The target is S-protein homolog 13 (SPH13) from Arabidopsis thaliana. Its site, approached here by a nanobody, combines strands, a short helical stretch and several loops, including the C-terminal end of the sequence shown.

Target sequence: GRLELKNEISGVASVRKAKLAVRCWSNEDDLGWNMLKPKQSRIWKFTTMNMWPFQKTEFRCQFRSGFGTTNEDVVTVFSVKDGFRKQCGVGGDECFWVAKRDGFYLRRIVKDGGGDSRKKYVDVLKSKWVWKW

Starting nanobody: QVQLQESGGGLVQAGGSLRLSCAASGFTFWEYIMGWYRQAPGKEREFVAAISTNDHTYYADSVKGRFTISRDNAKNTVYLQMNSLKPEDTAVYYCATMDFDFEDYEYKFRHWGQGTQVTVSS

Backbone model:
């Protein structure tokens, strides 16, 4: 599987307001806080195939932007559960998330009429940025 | 250079009202959370109210229902309307900006004004 998290925050007066702090973990690994610059991605590659005990792999993240956090502080960004993988688009083995100025989005690959070699994307809002005190 | 200038403080009788203003310059005002803090003599600075970039507001329990924060992005100004004032509201009131600190990975108030005195007599 593949999980990509991209910072596309733009349209801001300074680069500082376009930075994104991310903390992600799985059941066994906590990667701590990291900063994504504008247009920067964080990519995880992993196996989900028949590898006990990782068949129930789940990745969760926290986000901090110059405009706030996600409505749910902890966001599941990858899970092997069928309901979750279906949301990531065709195949469900790759999930792509995008932070934008107004919120956090799932970028879903949409199959658009077969023969077109170019994949199309639909960005689905997961959460607007909100402030929690 | 970031500058925050509070005004509108003064002496008022209990039950009275005041409106504080904070004029901001040196940054893109509408991209920042603005807040009010206060500090009474001998006490630590305490949170009063904050307003987000999307005009969502937050209040300390002690002022909820009595104080109203608002902002005017065209004038780069944040306001605190204080109604039903009590002697325990006596303090220096500070305007502040909040931003994310990428060294500590926390939201922190970074820029502070010099404060305006509010005195509520019984």
């Amino acid at each position: 599987g593949r999980l990509e998290l991209k910072n596309e925050i733009s349209g801001v007066a300074s680069v500082r307001k376009a930075k994104l702090a991310v903390r992600c973990w799985s059941n066994e690994d906590d990667l701590g806080w990291n900063m994504l610059k504008p247009k920067q991605s964080r990519i995880w590659k992993f196996t989900t195939m028949n590898m006990w005990p990782f068949q129930k792999t789940e990745f969760r993240c926290q986000f901090r932007s110059g405009f706030g956090t996600t409505n749910e502080d902890v966001v599941t960004v990858f899970s092997v559960k069928d309901g979750f993988r279906k949301q990531c688009g065709v195949g469900g083995d790759e999930c792509f998330w995008v932070a934008k100025r107004d919120g956090f989005y799932l970028r879903r690959i949409v199959k658009d009429g077969g023969g077109d070699s170019r994949k199309k994307y639909v960005d689905v809002l997961k959460s607007k940025w909100v402030w929690k005190w | 250079q970031v500058q925050l200038q509070e005004s509108g403080g003064g002496l008022v009788q209990a039950g009275g009202s005041l409106r504080l203003s904070c004029a901001a310059s040196g940054f893109t005002f509408w991209e920042y959370i603005m807040g009010w803090y206060r500090q009474a003599p001998g006490k630590e600075r305490e949170f009063v109210a904050a307003i987000s970039t999307n005009d969502h507001t937050y209040y300390a329990d002690s002022v909820k229902g009595r104080f109203t924060i608002s902002r005017d992005n065209a004038k780069n100004t944040v306001y605190l309307q204080m109604n039903s004032l009590k002697p325990e509201d006596t303090a220096v009131y500070y305007c502040a900006t909040m931003d994310f600190d990428f060294e500590d990975y926390e939201y922190k108030f970074r820029h502070w004004g010099q404060g305006t005195q509010v005195t509520v007599s019984s």

Numbering runs sequentially along each chain and follows no antibody scheme. Every binding outcome here is calculated from predicted structures, not measured.

Problem: The binder's Tyr105, in CDR3, lies against target Ala21, Trp33 and Asn34. What does Y105M do?

Solution: The candidate scores about level with the start, which remains the working design. Methionine keeps only the Trp33 contact, while packing shifts around target Phe67, Trp131 and Trp133. A long, flexible hydrophobic side chain seems an adequate substitute for the ring.

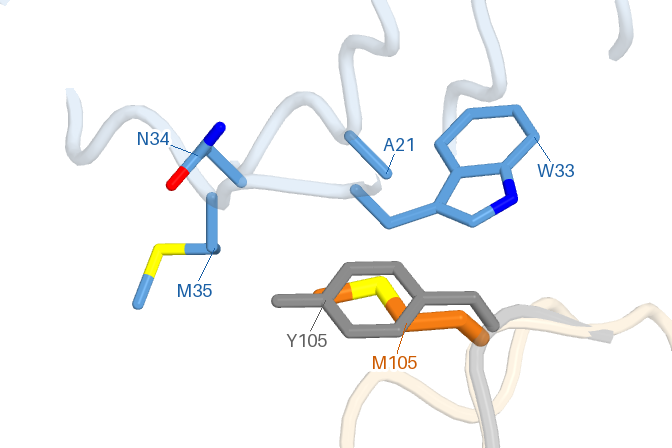
Y105M beside target Ala21, Trp33, Asn34 and Met35, with the old side chain gray, the new one orange and target residues blue. The close-ups each come from a single predicted structure, whose polar contacts are dashed; only those that persist from model to model count as bonds in the text.

Problem: Arg110 in the binder's CDR3 sits near another positive charge, target Arg16. How does R110W fare?

Solution: Predicted affinity is essentially unchanged, and the mutation is dropped. Tryptophan only grazes Arg16, so removing the like charge is apparently not enough in itself.

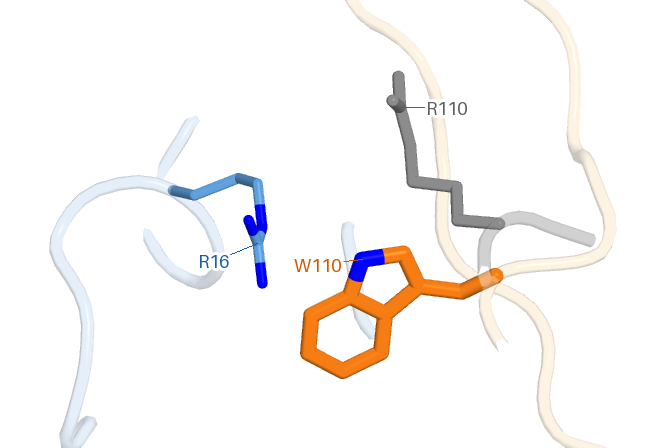
R110W beside target Arg16.

Problem: The binder's Phe100, also in CDR3, rests on target Ala21 and Arg64. What follows from F100D?

Solution: The calculation strongly disfavors it, so Phe100 stays. No reliable pose emerges. Although aspartate could in principle pair with arginine, this spot probably needs a broad nonpolar surface against alanine and the arginine's carbon chain.

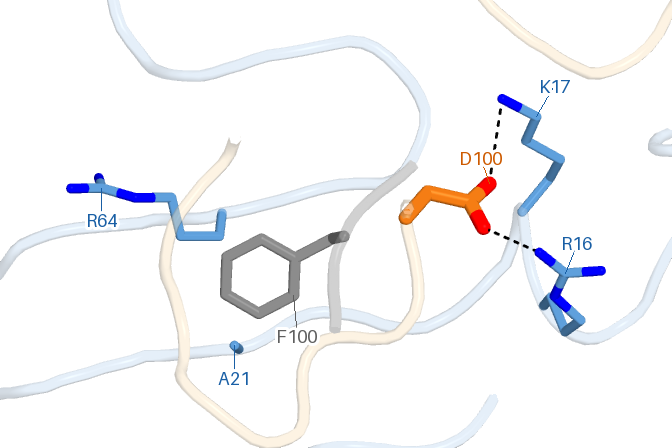
F100D with target Arg16, Lys17, Ala21 and Arg64.

Problem: Y105W enlarges the binder ring that touches target Ala21, Trp33 and Asn34. How does this candidate compare?

Solution: It scores slightly above the working design and takes its place. Trp105 keeps those partners and also reaches target Met35, while binder Glu31 loses touch with target Phe67. The larger ring may cover the patch more fully.

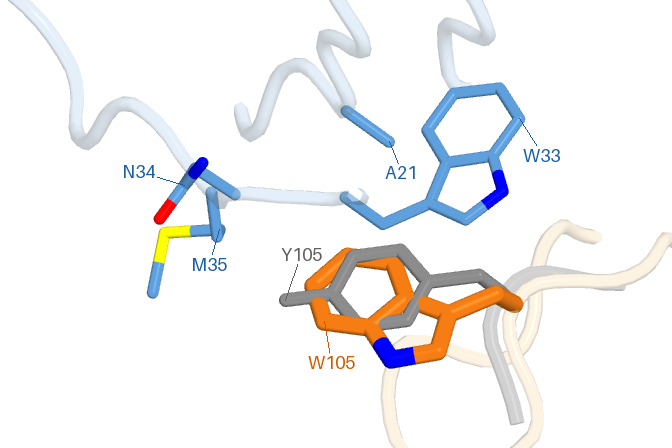
Y105W with target Ala21, Trp33, Asn34 and Met35.

Problem: Binder Arg110 still faces target Arg16. What happens with the neutral, polar side chain of R110Q?

Solution: The calculation shows no real preference, and arginine is retained. Gln110 hydrogen-bonds to Arg16 and some packing appears elsewhere, but a neutral partner seems to offer little at this position.

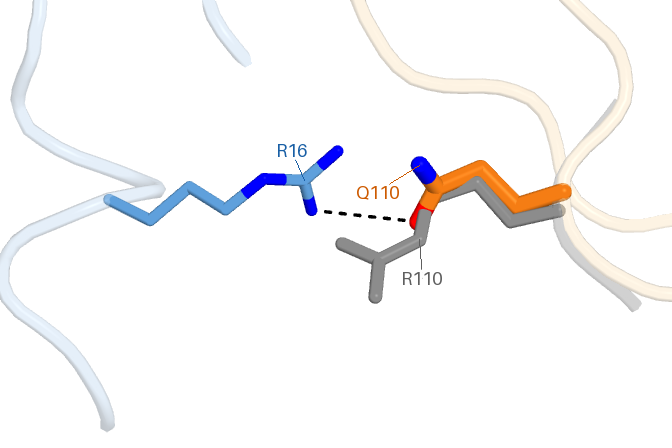
R110Q next to target Arg16.

Problem: Binder Trp105 spans target Ala21, Trp33, Asn34 and Met35. What is the effect of W105V?

Solution: Predicted affinity decreases sharply, and tryptophan is kept. The candidate cannot be placed with confidence. Since methionine, tyrosine and tryptophan all serve here, short, branched valine probably lacks the necessary reach.

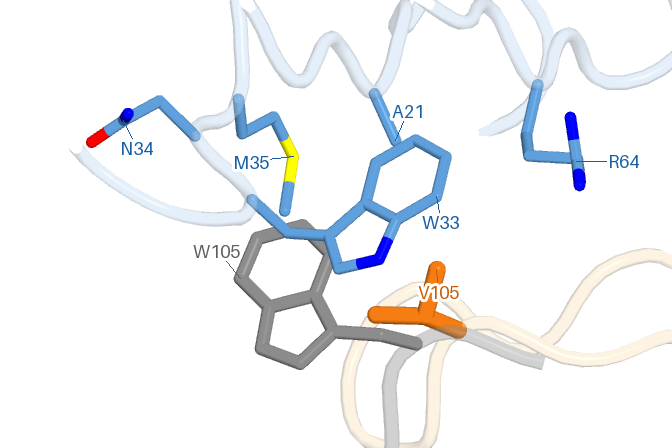
W105V with target Ala21, Trp33, Asn34, Met35 and Arg64.

Problem: In CDR2, binder Asn54 hydrogen-bonds to the backbone of target Asp102. Where does N54K rank?

Solution: It scores far below the working design and is set aside. With no dependable pose, the cause is uncertain. Lysine may forfeit the compact amide's hydrogen bond while bringing positive charge toward target Arg101 and Lys128.

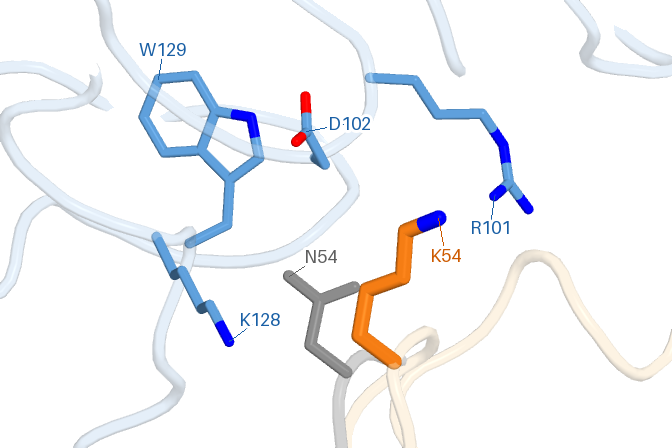
N54K among target Arg101, Asp102, Lys128 and Trp129.

Problem: Asp99 in the binder's CDR3 forms salt bridges with target Arg16 and Lys17. What comes of D99N?

Solution: This candidate is expected to be a much weaker binder, so Asp99 remains. The prediction settles on no convincing arrangement. Asparagine is nearly the same shape but neutral, which suggests that the charge is what matters beside this basic helix.

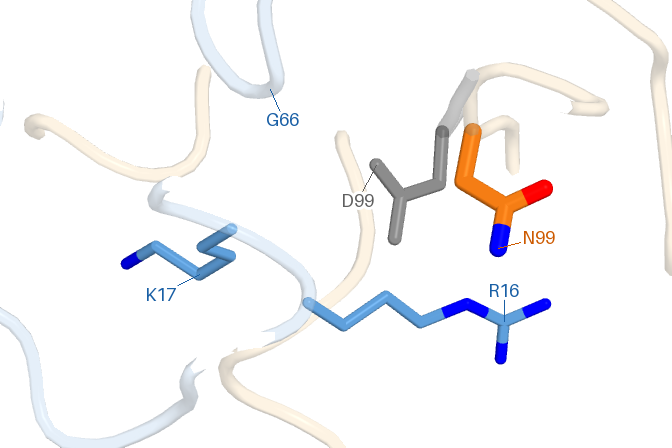
D99N with target Arg16, Lys17 and Gly66.

Problem: R110D reverses the charge of the binder arginine lying near target Arg16. How does the calculation respond?

Solution: Predicted affinity increases, and the candidate becomes the working design. Asp110 forms a salt bridge with Arg16, against which binder Asp99 now also packs. Binder Glu31 regains target Phe67, while binder Tyr58 loses its packing against target Trp131. As tryptophan and glutamine make little difference, the gain likely comes from adding attraction, beyond merely relieving repulsion.

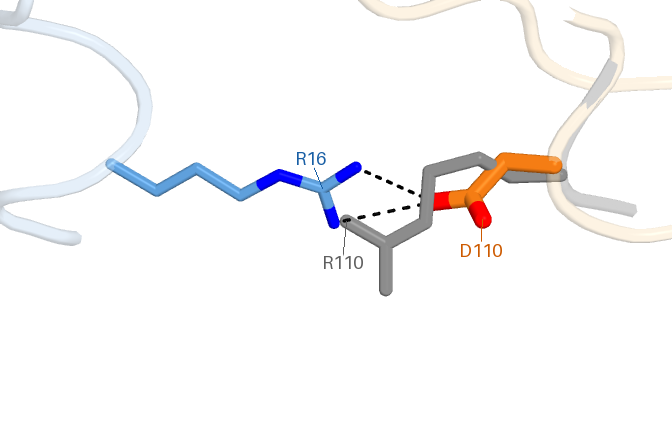
R110D beside target Arg16.

Problem: Binder Tyr32, in CDR1, leans on target Lys17. What does Y32Q change?

Solution: The two designs perform about equally in silico, and tyrosine stays. Glutamine hardly reaches Lys17. Elsewhere, binder Asp99 loses its salt bridge to target Arg16 as binder Glu31 gains one to target Arg101, so such shifts may cancel out.

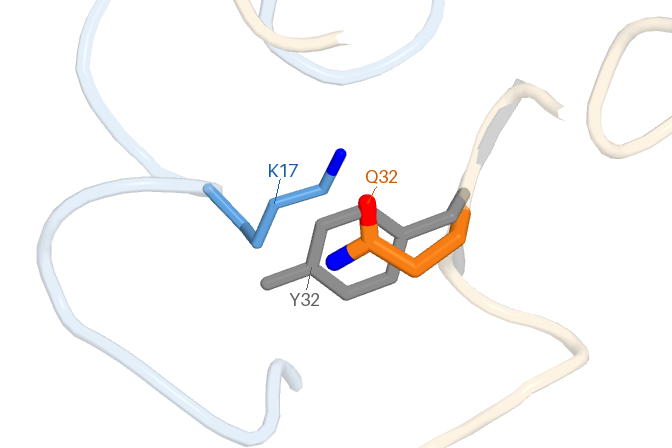
Y32Q next to target Lys17.

Problem: Met98 in the binder's CDR3 contacts target Trp131 and Trp133. How does M98I fare?

Solution: It outperforms the working design in silico by a wide margin and is carried forward. Ile98 touches only Trp131, and binder Glu31 gains a salt bridge to target Arg101. These contacts do not explain so large a change. Possibly the stiffer, branched side chain steadies the base of CDR3.

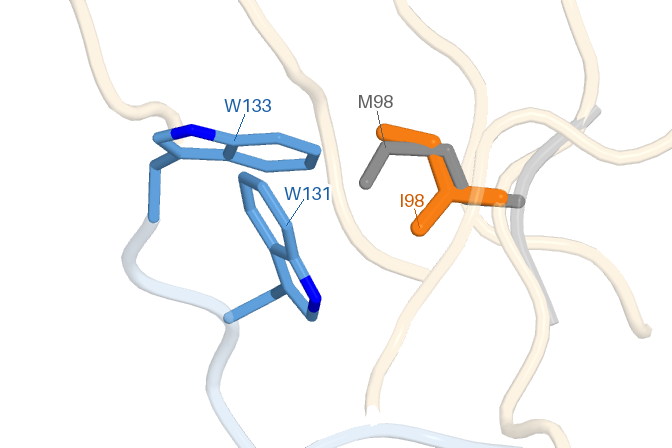
M98I with target Trp131 and Trp133.

Problem: Binder His56, in CDR2, lies against target Val130 and Lys132. What results from H56W?

Solution: Predicted affinity holds about steady, and the mutation is not adopted. Tryptophan retains only Val130, and the salt bridges from binder Glu31 to target Arg101 and from binder Asp99 to target Arg16 disappear. The extra bulk appears to find no useful new surface.

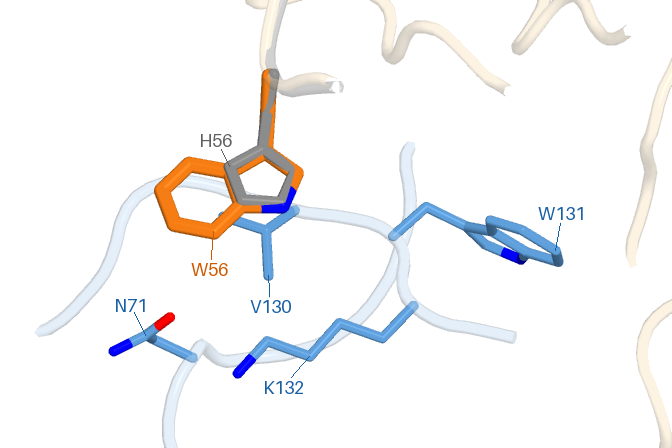
H56W with target Asn71, Val130, Trp131 and Lys132.

Problem: Glu31 in the binder's CDR1 touches target Val12, Ala13 and Phe67, hydrogen-bonds to the Ala13 backbone and pairs with Arg101. Its own backbone bonds to target Lys17. What does E31S do?

Solution: The candidate underperforms in silico, so glutamate is kept. Serine preserves only the backbone bond to Lys17, and neighboring binder residues Thr28 and Tyr32 lose their packing. Both the length and the charge of glutamate probably help seat this loop.

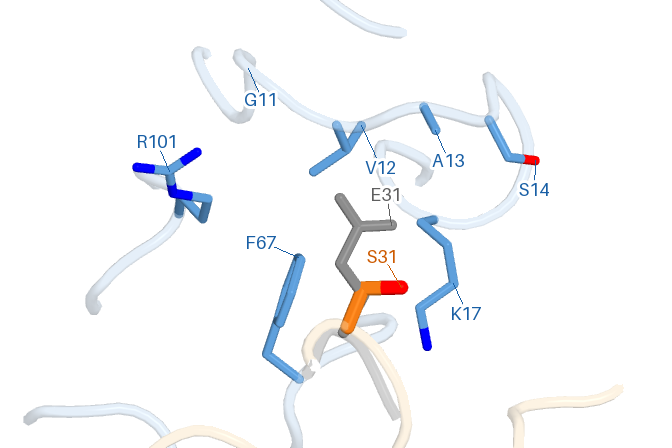
E31S with target residues including Val12, Ala13, Lys17, Phe67 and Arg101.

Problem: Binder Phe100 still rests on target Ala21 and Arg64. How does F100D fare now that the binder carries Ile98, Trp105 and Asp110?

Solution: Once more it scores far below the working design and is discarded, with no trustworthy pose. The surrounding mutations apparently cannot make up for replacing this ring with a small, charged group.

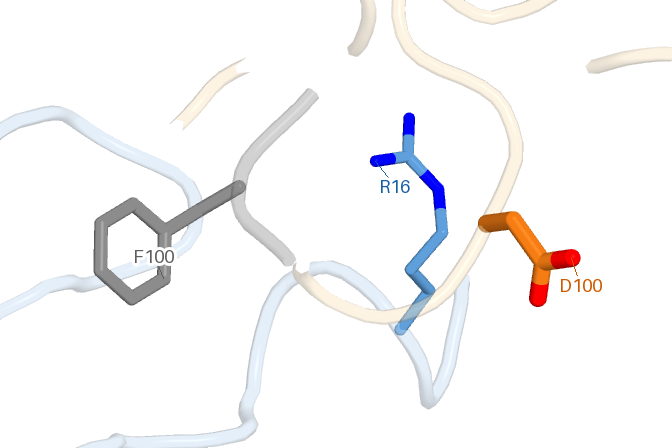
F100D near target Arg16, with the old binder laid onto the new pose.

The best design overall carries M98I, Y105W and R110D. Its interface is confidently predicted, and it is expected to be a far stronger binder than the start.

Final nanobody: QVQLQESGGGLVQAGGSLRLSCAASGFTFWEYIMGWYRQAPGKEREFVAAISTNDHTYYADSVKGRFTISRDNAKNTVYLQMNSLKPEDTAVYYCATIDFDFEDWEYKFDHWGQGTQVTVSS

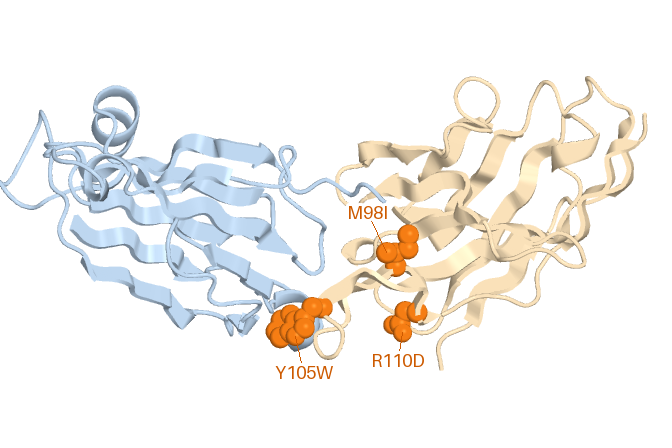
The whole final complex, with the target pale blue, the binder pale orange and side chains that differ from the start as orange spheres.

Against SPH13, the predictions favor acidic binder residues facing the target's basic ones: Asp99 at Arg16 and Lys17, Asp110 at Arg16, and the longer Glu31 at Arg101. They also favor hydrophobic cover around target Ala21, supplied by binder Phe100 and a large side chain at position 105, where tryptophan has a slight edge. Against target Trp131, isoleucine is strongly preferred to methionine at binder position 98. Binder Phe102, Tyr107 and Phe109 add aromatic contacts in the model, though no candidate tests them.

The calculations disfavor neutralizing binder Asp99, shortening Glu31 to serine, and placing aspartate at 100, valine at 105 or lysine at 54. They are largely indifferent to glutamine at 32, tryptophan at 56 and the neutral replacements tried for Arg110.